# Shaping a minibinder against a putative hydrogenase system regulator

The target, a putative iron-only hydrogenase system regulator from Bacillota: MKNVAIMAIIVENRDSVEKINSILHEYREFIIGRMGLPYNEKNISIISIILDAPKDKIDELSAKIGEIQHVKSNTLY

The starting binder, 86 residues long: SDEQKEAILIVVEIIIAQVKKMAKGGTVNAGGVTFTLKPLTPEQRKALLRVAKKAIKKLKKEDPKLEKKVKKILKKEYPEFQKDVQ

A model of the two together, with the target as the first chain:
């Protein structure tokens, strides 16, 4: 069963962005929208992904993002 | 953390405000924020708006001051929002 969801990815260290982008590329078929906020002086960046995917795929992506040091995510569906 | 929740909810509300404007999809840059959105089917659009409604409801409980700001933006930028999520 497919779900439309919003995943916010909070990046506390910009060195992690390349890894995040690599993972997102693997799931690109499920991504229907993307928003990025510019890096600020607090070293926090936000990447927001709009997904249309089976729940297990959303959970897989969330788990992979969560393994990255200095990166946190939250998903609403 | 409170900062993370606030950032997530702000981003969600910015996405909601843009969904109406980008009905056919595209990319827009606004205030240093880049949005990219594929054309949505009516079902995808309705589902996204329902997720947005849930996010606003959660925001009211966690940060009512911010929720009021978001609803003010939505009333100005997307006055049909409540009707469209029904």
């Amino acid at each position: 069963m497919k779900n439309v969801a919003i995943m916010a990815i909070i990046v506390e260290n910009r060195d992690s962005v390349e890894k995040i982008n690599s993972i997102l590329h693997e799931y690109r078929e499920f991504i229907i929208g993307r928003m990025g906020l510019p890096y600020n002086e607090k070293n926090i960046s936000i990447i927001s992904i709009i997904l249309d995917a089976p729940k297990d795929k959303i959970d897989e992506l969330s788990a992979k993002i969560g393994e990255i040091q200095h990166v946190k995510s939250n998903t609403l569906y | 953390s409170d900062e993370q929740k606030e950032a997530i909810l702000i981003v969600v509300e910015i996405i909601i405000a843009q969904v109406k404007k980008m009905a056919k999809g595209g990319t827009v840059n606004a205030g240093g924020v880049t949005f990219t959105l594929k054309p949505l089917t009516p079902e995808q659009r309705k589902a996204l708006l329902r997720v947005a409604k849930k996010a606003i409801k959660k925001l009211k409980k966690e940060d009512p001051k911010l929720e009021k700001k978001v609803k003010k933006i939505l009333k100005k930028e997307y006055p049909e929002f409540q009707k469209d999520v029904q």

The site is mostly strand, lined by the target's Val4, Ile6, Met35 and Ile50. The binder lays its first two helices over this surface and pairs its second strand with the target's edge, from Ile32 to Gly36. All structures and binding effects here are computed, not measured. Swapped residues always belong to the binder, and the residues they contact to the target.

## 1. Ala7Val, Ile15Gln

In helix 1, Ala7 touches the target's Ile46, and Ile15 rests on Ile6 and Ile50. I'd call this pair a big winner for predicted binding, and it becomes the best design so far. Val7 now also reaches Ile10 and Tyr39, while Gln15 lies against Met35 and Ile50 and hydrogen-bonds to Ser48. Fuller packing probably helps, though the credit cannot be divided.

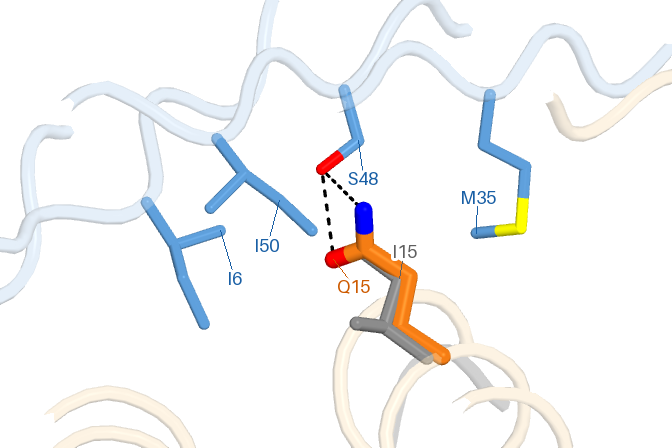
Ile15Gln beside target Ile6, Met35, Ser48 and Ile50, with the old side chain gray, the new one orange and the target's residues blue. Only one of the repeated predictions is pictured each time, with dashes for its possible hydrogen bonds; only those that persist from model to model count as bonds in the text.

## 2. Phe35His, Leu37Ile, Gln44Tyr

On strand 2, Phe35 covers the target's Arg34, Met35 and Ile50, and Leu37 grazes Ile32, Gly33 and Ile50. Gln44, in helix 2, hydrogen-bonds to Asp52. What happens to predicted binding is that it falls sharply. Tyr44 keeps its bond, but Ile37 loses contact and His35 lets go of Ile50. A polar ring may suit this greasy patch poorly.

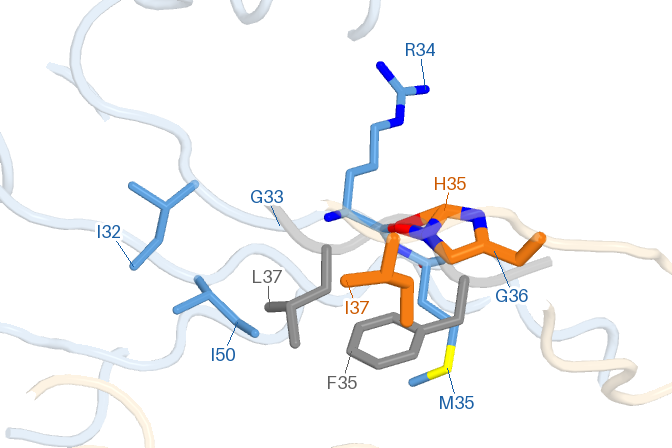
Phe35His and Leu37Ile by target Ile32 to Gly36 and Ile50.

## 3. Glu6Met, Leu37Ile

Glu6, in helix 1, hydrogen-bonds to the target's Tyr39, while Leu37 skims the strand edge. As for these swaps, the modelled binder ends up binding about as well as before, and neither is kept. Met6 only brushes Tyr39, and Ile37 settles on Gly33. So Ile37 seems an unlikely sole cause of the previous drop.

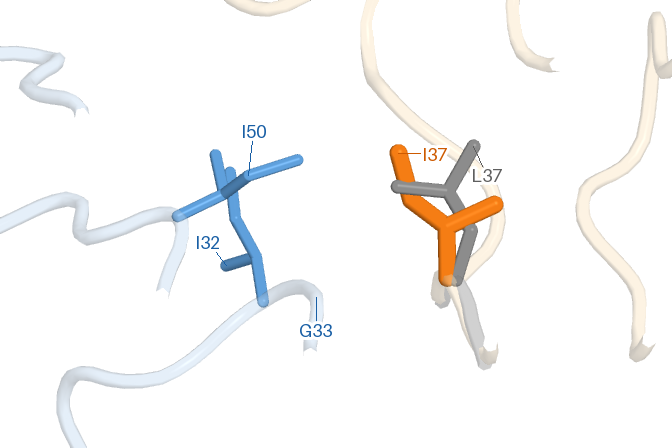
Leu37Ile near target Ile32, Gly33 and Ile50.

## 4. Val12Ala, Lys38Pro, Ile73Phe

Here we examine loop residue Lys38, which hydrogen-bonds to the backbone of the target's Ile31 and Ile32, along with Val12, lightly against Ile6 and Leu76, and Ile73, on Tyr39. Predicted binding is greatly diminished. Phe73 holds its place, but Ala12 and Pro38 lose contact. Proline has no amide hydrogen to donate, so I suspect a broken end to the strand pairing.

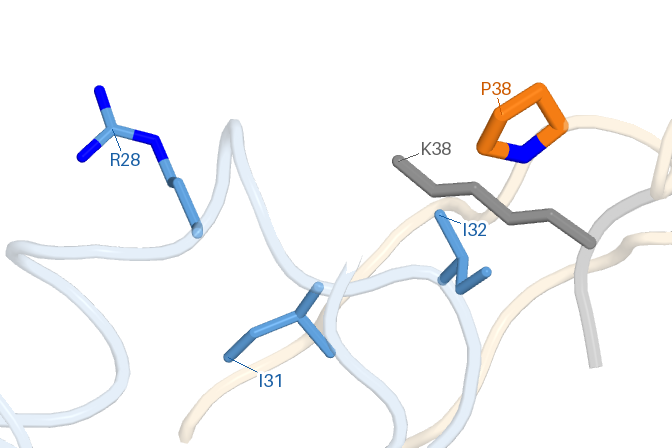
Lys38Pro near target Arg28, Ile31 and Ile32.

## 5. Ile8Val, Gln44Glu

Ile8, in helix 1, leans on the target's Asn74 and Leu76, and Gln44 bonds to Asp52. Once these swaps are introduced, the binder is predicted to be far weaker. Its placement is too uncertain to read contacts from. Repulsion between Glu44 and Asp52 is plausible, but Val8 may contribute.

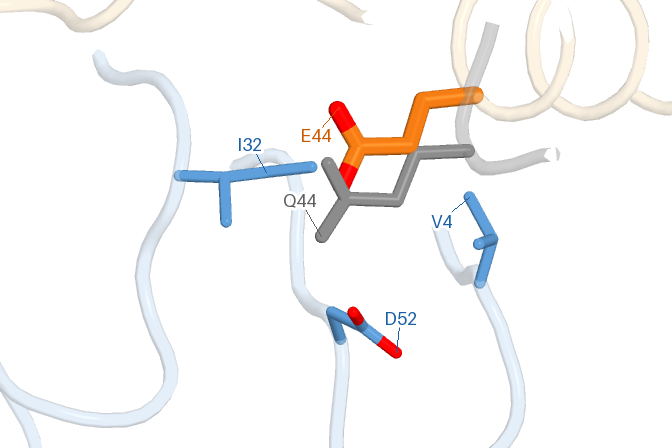
Gln44Glu with target Val4, Ile32 and Asp52.

## 6. Gly32Arg, Phe35His, Glu77Gly

Loop residue Gly32 sits lightly by the target's Gly36 and Pro38, and Phe35 spans Arg34, Met35 and Ile50. Glu77, in helix 3, contacts Tyr39 and bonds to the backbone of Asn40 and Glu41. I'd call this mutant a heavy loser in the prediction. Arg32 reaches Pro38, but Gly77 holds nothing and His35 retains only Met35. Histidine again gives up Ile50, though the loss of Glu77 could matter as much.

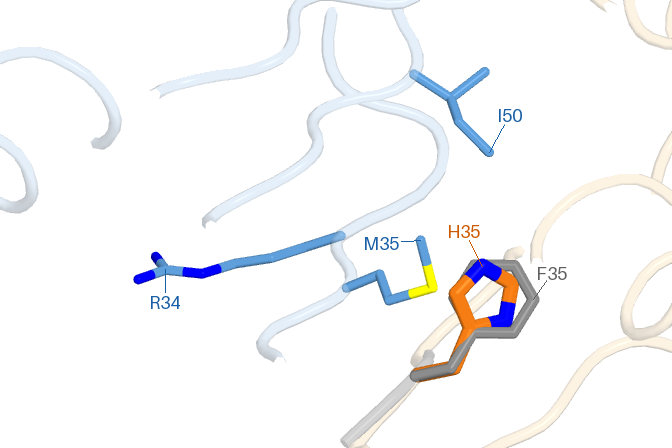
Phe35His beside target Arg34, Met35 and Ile50.

## 7. Gln15Val, Lys76Arg

Gln15 contacts the target's Met35, Ser48 and Ile50, while Lys76, in helix 3, just reaches Glu41. Computed binding goes down steeply. The binder shifts, neither new residue finds a lasting partner, and its Ile8 comes off the target. Valine may be too short to bridge to the sheet from position 15.

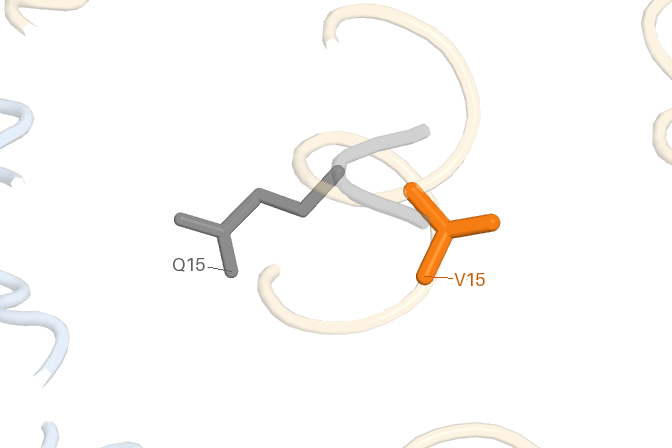
Gln15Val, with the old binder laid onto the new pose and no target residue close enough to draw.

## 8. Val33Leu, Thr36Val, Tyr78Phe

On strand 2, Val33 touches the target's Met35 and Leu37, and Thr36 pairs with the Arg34 backbone. Loop residue Tyr78 lies on Leu37 and Pro38, bonding to the latter's backbone. With these swaps, the binder ends up far worse in the model. Leu33 and Val36 keep the old contacts, whereas Phe78 disengages. The missing hydroxyl probably anchored that ring.

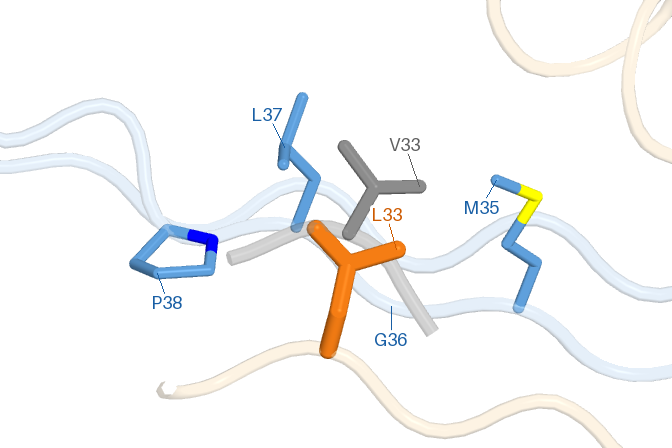
Val33Leu by target Met35, Gly36, Leu37 and Pro38.

## 9. Glu3Leu, Ile56Arg, Lys58Asn

This mutant alters Glu3, in helix 1 close to the target's Glu12, and two helix 2 residues that stay off the target. Predicted binding is enhanced, making this the best design so far, with all three swaps carried forward. Leu3 nestles against Lys42 and Ile44, while Arg56 and Asn58 remain out of contact. Trading charge repulsion for hydrophobic packing is the likeliest explanation, though Leu3 is not tested alone.

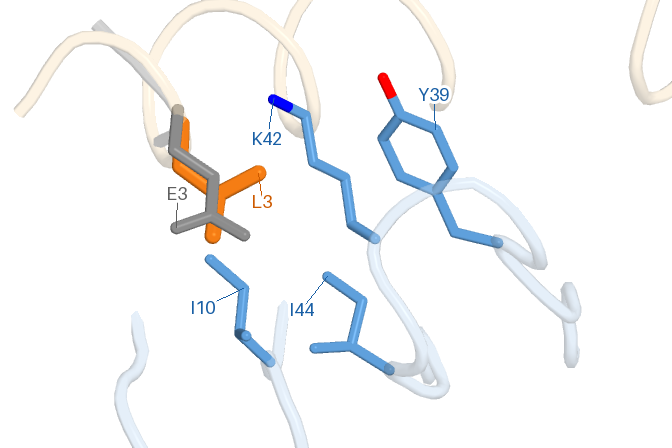
Glu3Leu among target Ile10, Tyr39, Lys42 and Ile44.

## 10. Gln4Glu, Gln15Glu, Thr34Ser

Gln4 touches the target's Ile10 and bonds to Asn74, Gln15 bonds to Ser48, and Thr34 pairs with Gly36. Once these are swapped, the binder is predicted to be neither tighter nor weaker, so the best design so far stands. Both glutamates reproduce the glutamine contacts, probably because they share their reach and can accept hydrogen bonds. Ser34 preserves the backbone pairing.

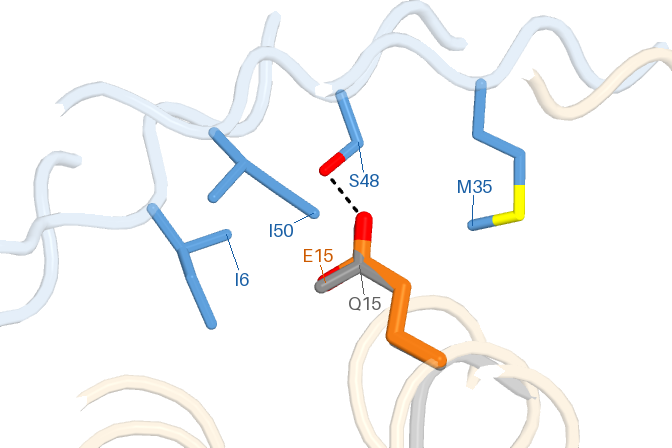
Gln15Glu beside target Ile6, Met35, Ser48 and Ile50.

## 11. Leu40Ala, Leu48Arg, Lys76Val

Loop residue Leu40 rests on the target's Ile32, and Leu48, in helix 2, on Val4, Ile6 and Ile50. Lys76 now forms a salt bridge with Glu41. I'd call this set a big loser for expected binding. Ala40 and Val76 lose their partners, and Arg48 keeps only Ile50. A charge in that hydrophobic cluster is probably costly.

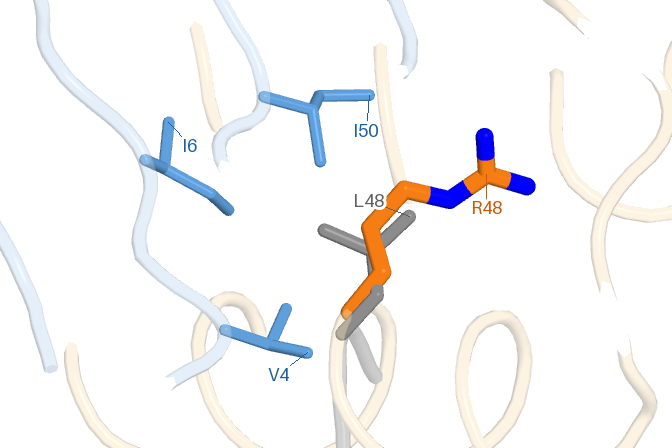
Leu48Arg facing target Val4, Ile6 and Ile50.

## 12. Leu37Phe, Leu48Gln

Leu37 is at the fringe of the contact, and Leu48 sits in the target's Val4, Ile6 and Ile50 cluster. What happens to modelled binding is that it goes down. Phe37 presses on Gly33 and Ile50, while Gln48, like arginine, retains only Ile50. Polarity at position 48 looks unwelcome, although the bulkier ring may share the blame.

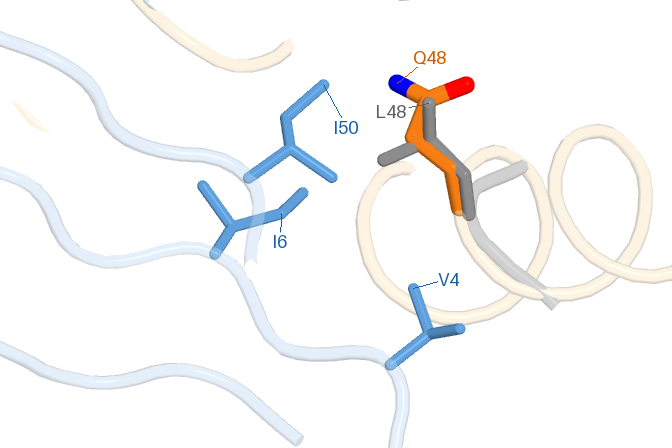
Leu48Gln facing target Val4, Ile6 and Ile50.

## 13. Thr34Tyr, Thr36Val

These strand 2 threonines pair with the target's Gly36 and Arg34, respectively. As for this mutant, predicted binding stays about the same, and it is set aside. Both backbone pairings survive, suggesting that the main chain does the work here. It also points away from Val36 as the problem in mutant 8.

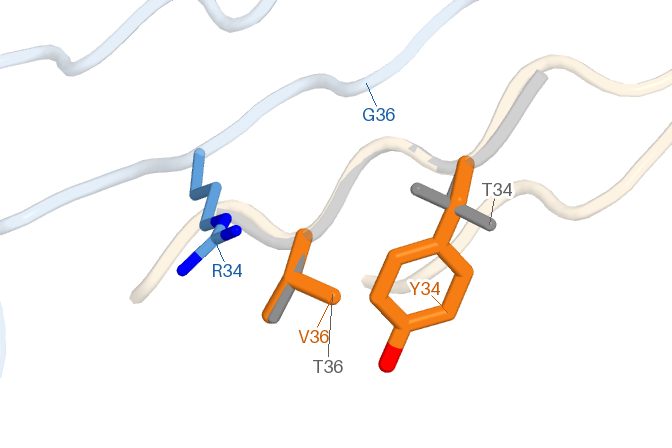
Thr34Tyr and Thr36Val opposite target Arg34 and Gly36.

## 14. Phe35Val, Leu48Tyr, Lys76Ala

Here we examine Phe35 and Leu48, which both touch the target's Ile50, and Lys76, the partner of Glu41. Computed binding is essentially unaffected, and nothing is kept. Val35 holds only Met35, Tyr48 covers Ile6 and Ile50, and the salt bridge disappears. Since valine also gives up Ile50, histidine's trouble may be polarity more than lost reach.

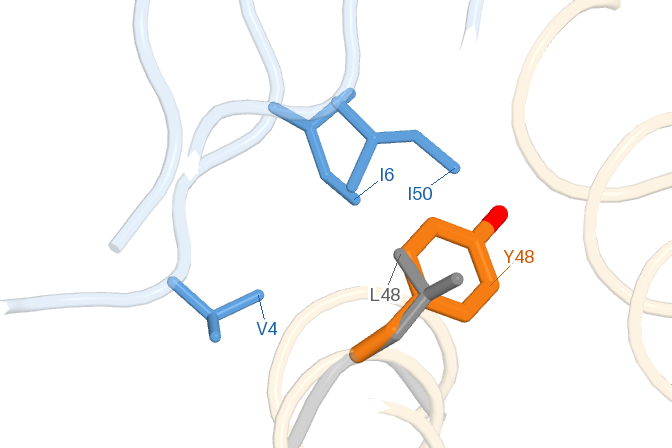
Leu48Tyr facing target Val4, Ile6 and Ile50.

## 15. Leu48Val, Lys76Asn

Again, Leu48 starts in the hydrophobic cluster and Lys76 beside the target's Glu41. With these swaps in, the binder is expected to be no tighter or weaker, and they are dropped. Val48 touches Val4 and Ile50, and Asn76 stays clear. Position 48 seems to care more about hydrophobicity than size, and the salt bridge looks dispensable.

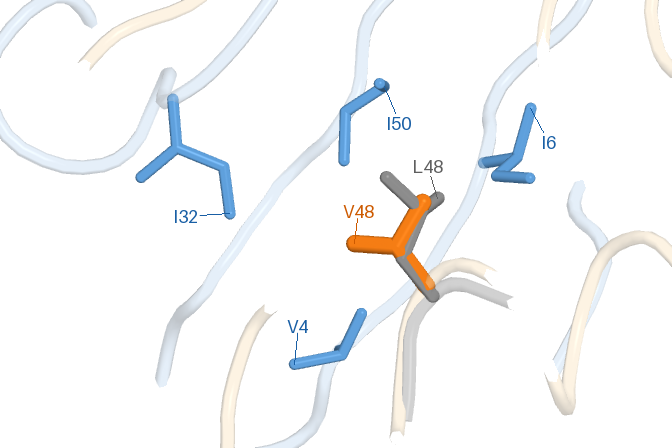
Leu48Val with target Val4, Ile6, Ile32 and Ile50.

## 16. Gly32Phe, Thr36Gln

Gly32 brushes the target's Gly36 and Pro38, and Thr36 pairs with Arg34. I'd call this pair a loser for predicted binding. Phe32 gains Pro38 and Gln36 keeps the pairing, so the contacts do not explain it. Perhaps the loop needs glycine's flexibility, which mutant 6 also removes.

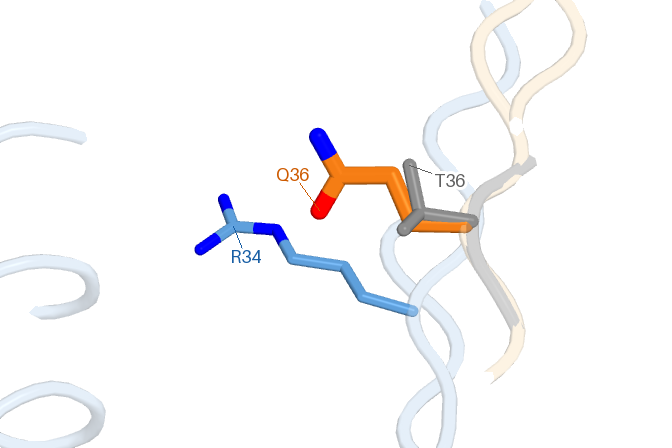
Thr36Gln opposite target Arg34.

## 17. Ile8Ser, Leu37Phe, Ala47Val

Ile8 lies on the target's Asn74 and Leu76, Leu37 skirts the strand edge, and Ala47, in helix 2, touches Val4. Predicted binding goes down. Ser8 bonds to Asn74 but abandons Leu76, Phe37 meets Gly33 and Ile50, and Val47 stays on Val4. The binder's Gln15 loses Met35, as in mutant 12, so Phe37 may be disturbing nearby packing.

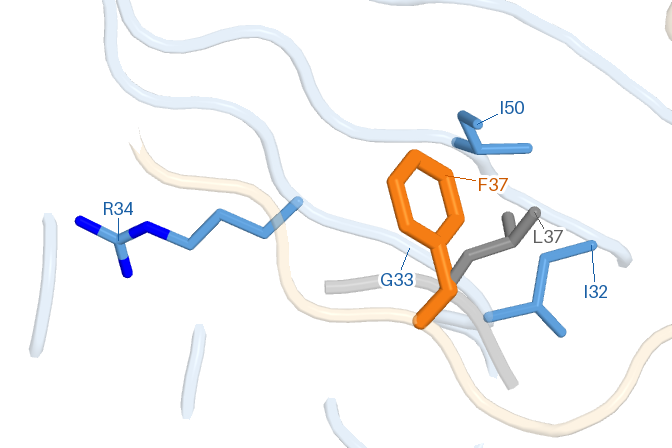
Leu37Phe by target Ile32, Gly33, Arg34 and Ile50.

## 18. Gly31Ala, Leu37Lys, Ala52Ser

All three make only glancing contact: loop residue Gly31 with the target's Pro38, Leu37 with the strand edge, and helix 2's Ala52 with Ile6. The modelled binder ends up binding worse. Ala31 and Ser52 remain marginal, Lys37 loses touch, and the binder's Val11 and Gln15 slip off Met35. The swaps may act indirectly, by unsettling how the binder sits.

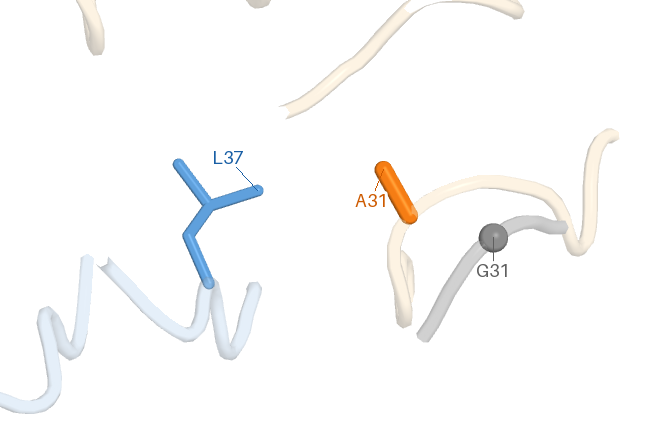
Gly31Ala near target Leu37, with the old binder laid onto the new pose.

## 19. Ile8Thr, Ile14Arg, Gln15Ile

Here we examine helix 1, where Ile8 touches the target's Asn74 and Leu76, Ile14 touches Met35, and Gln15 bonds to Ser48. Predicted binding is about unchanged, so these are not kept. Thr8 bonds to Asn74 while retaining Leu76, Arg14 lies along Met35 and Leu37, and Ile15 covers Ile6, Met35 and Ile50. The Ser48 bond appears replaceable, hinting that Val7 matters in mutant 1.

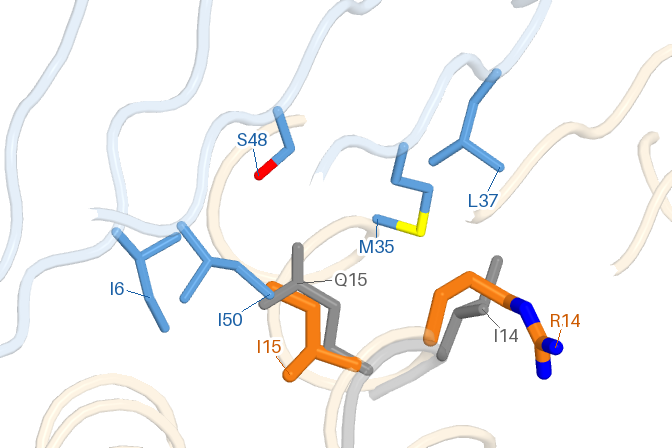
Gln15Ile and Ile14Arg with target Ile6, Met35, Leu37, Ser48 and Ile50.

## What this target wants

The best design overall is mutant 9, carrying Glu3Leu, Ala7Val, Ile15Gln, Ile56Arg and Lys58Asn: SDLQKEVILIVVEIQIAQVKKMAKGGTVNAGGVTFTLKPLTPEQRKALLRVAKKARKNLKKEDPKLEKKVKKILKKEYPEFQKDVQ

Its interface is modelled with confidence, and it is predicted to bind far better than the start.

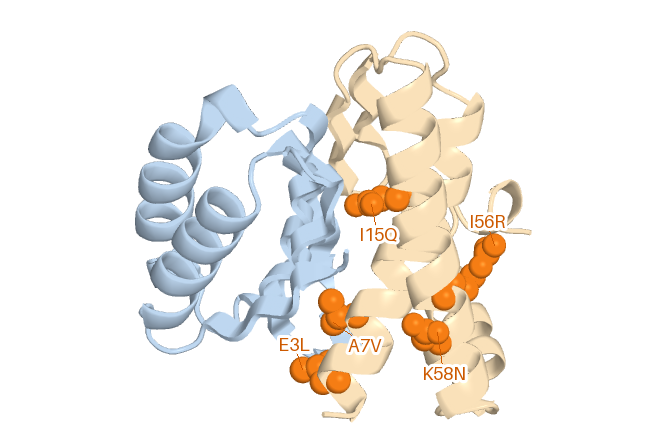
The final complex, target pale blue and binder pale orange, with side chains changed from the start as orange spheres.

Most swaps come in groups, so these preferences are inferences. The predictions favor hydrophobic packing along binder helix 1, with Leu3 near the target's Ile44 and Val7 on Ile10 and Ile46. Position 15 needs enough reach for Met35 and Ile50, which Gln, Glu and Ile supply. Binder positions 35 and 48 want largely nonpolar side chains, with latitude in size, and position 37 does best with Leu or Ile.

The predictions also favor intact backbone pairing at binder positions 34, 36 and 38, Gln44 opposite the target's Asp52, and Tyr78 with its hydroxyl. The lysine at binder position 76 can be spared. They argue against proline at 38, histidine at 35, Arg or Gln at 48, bulk in place of Gly32, and acidic side chains facing the target's Glu12 or Asp52.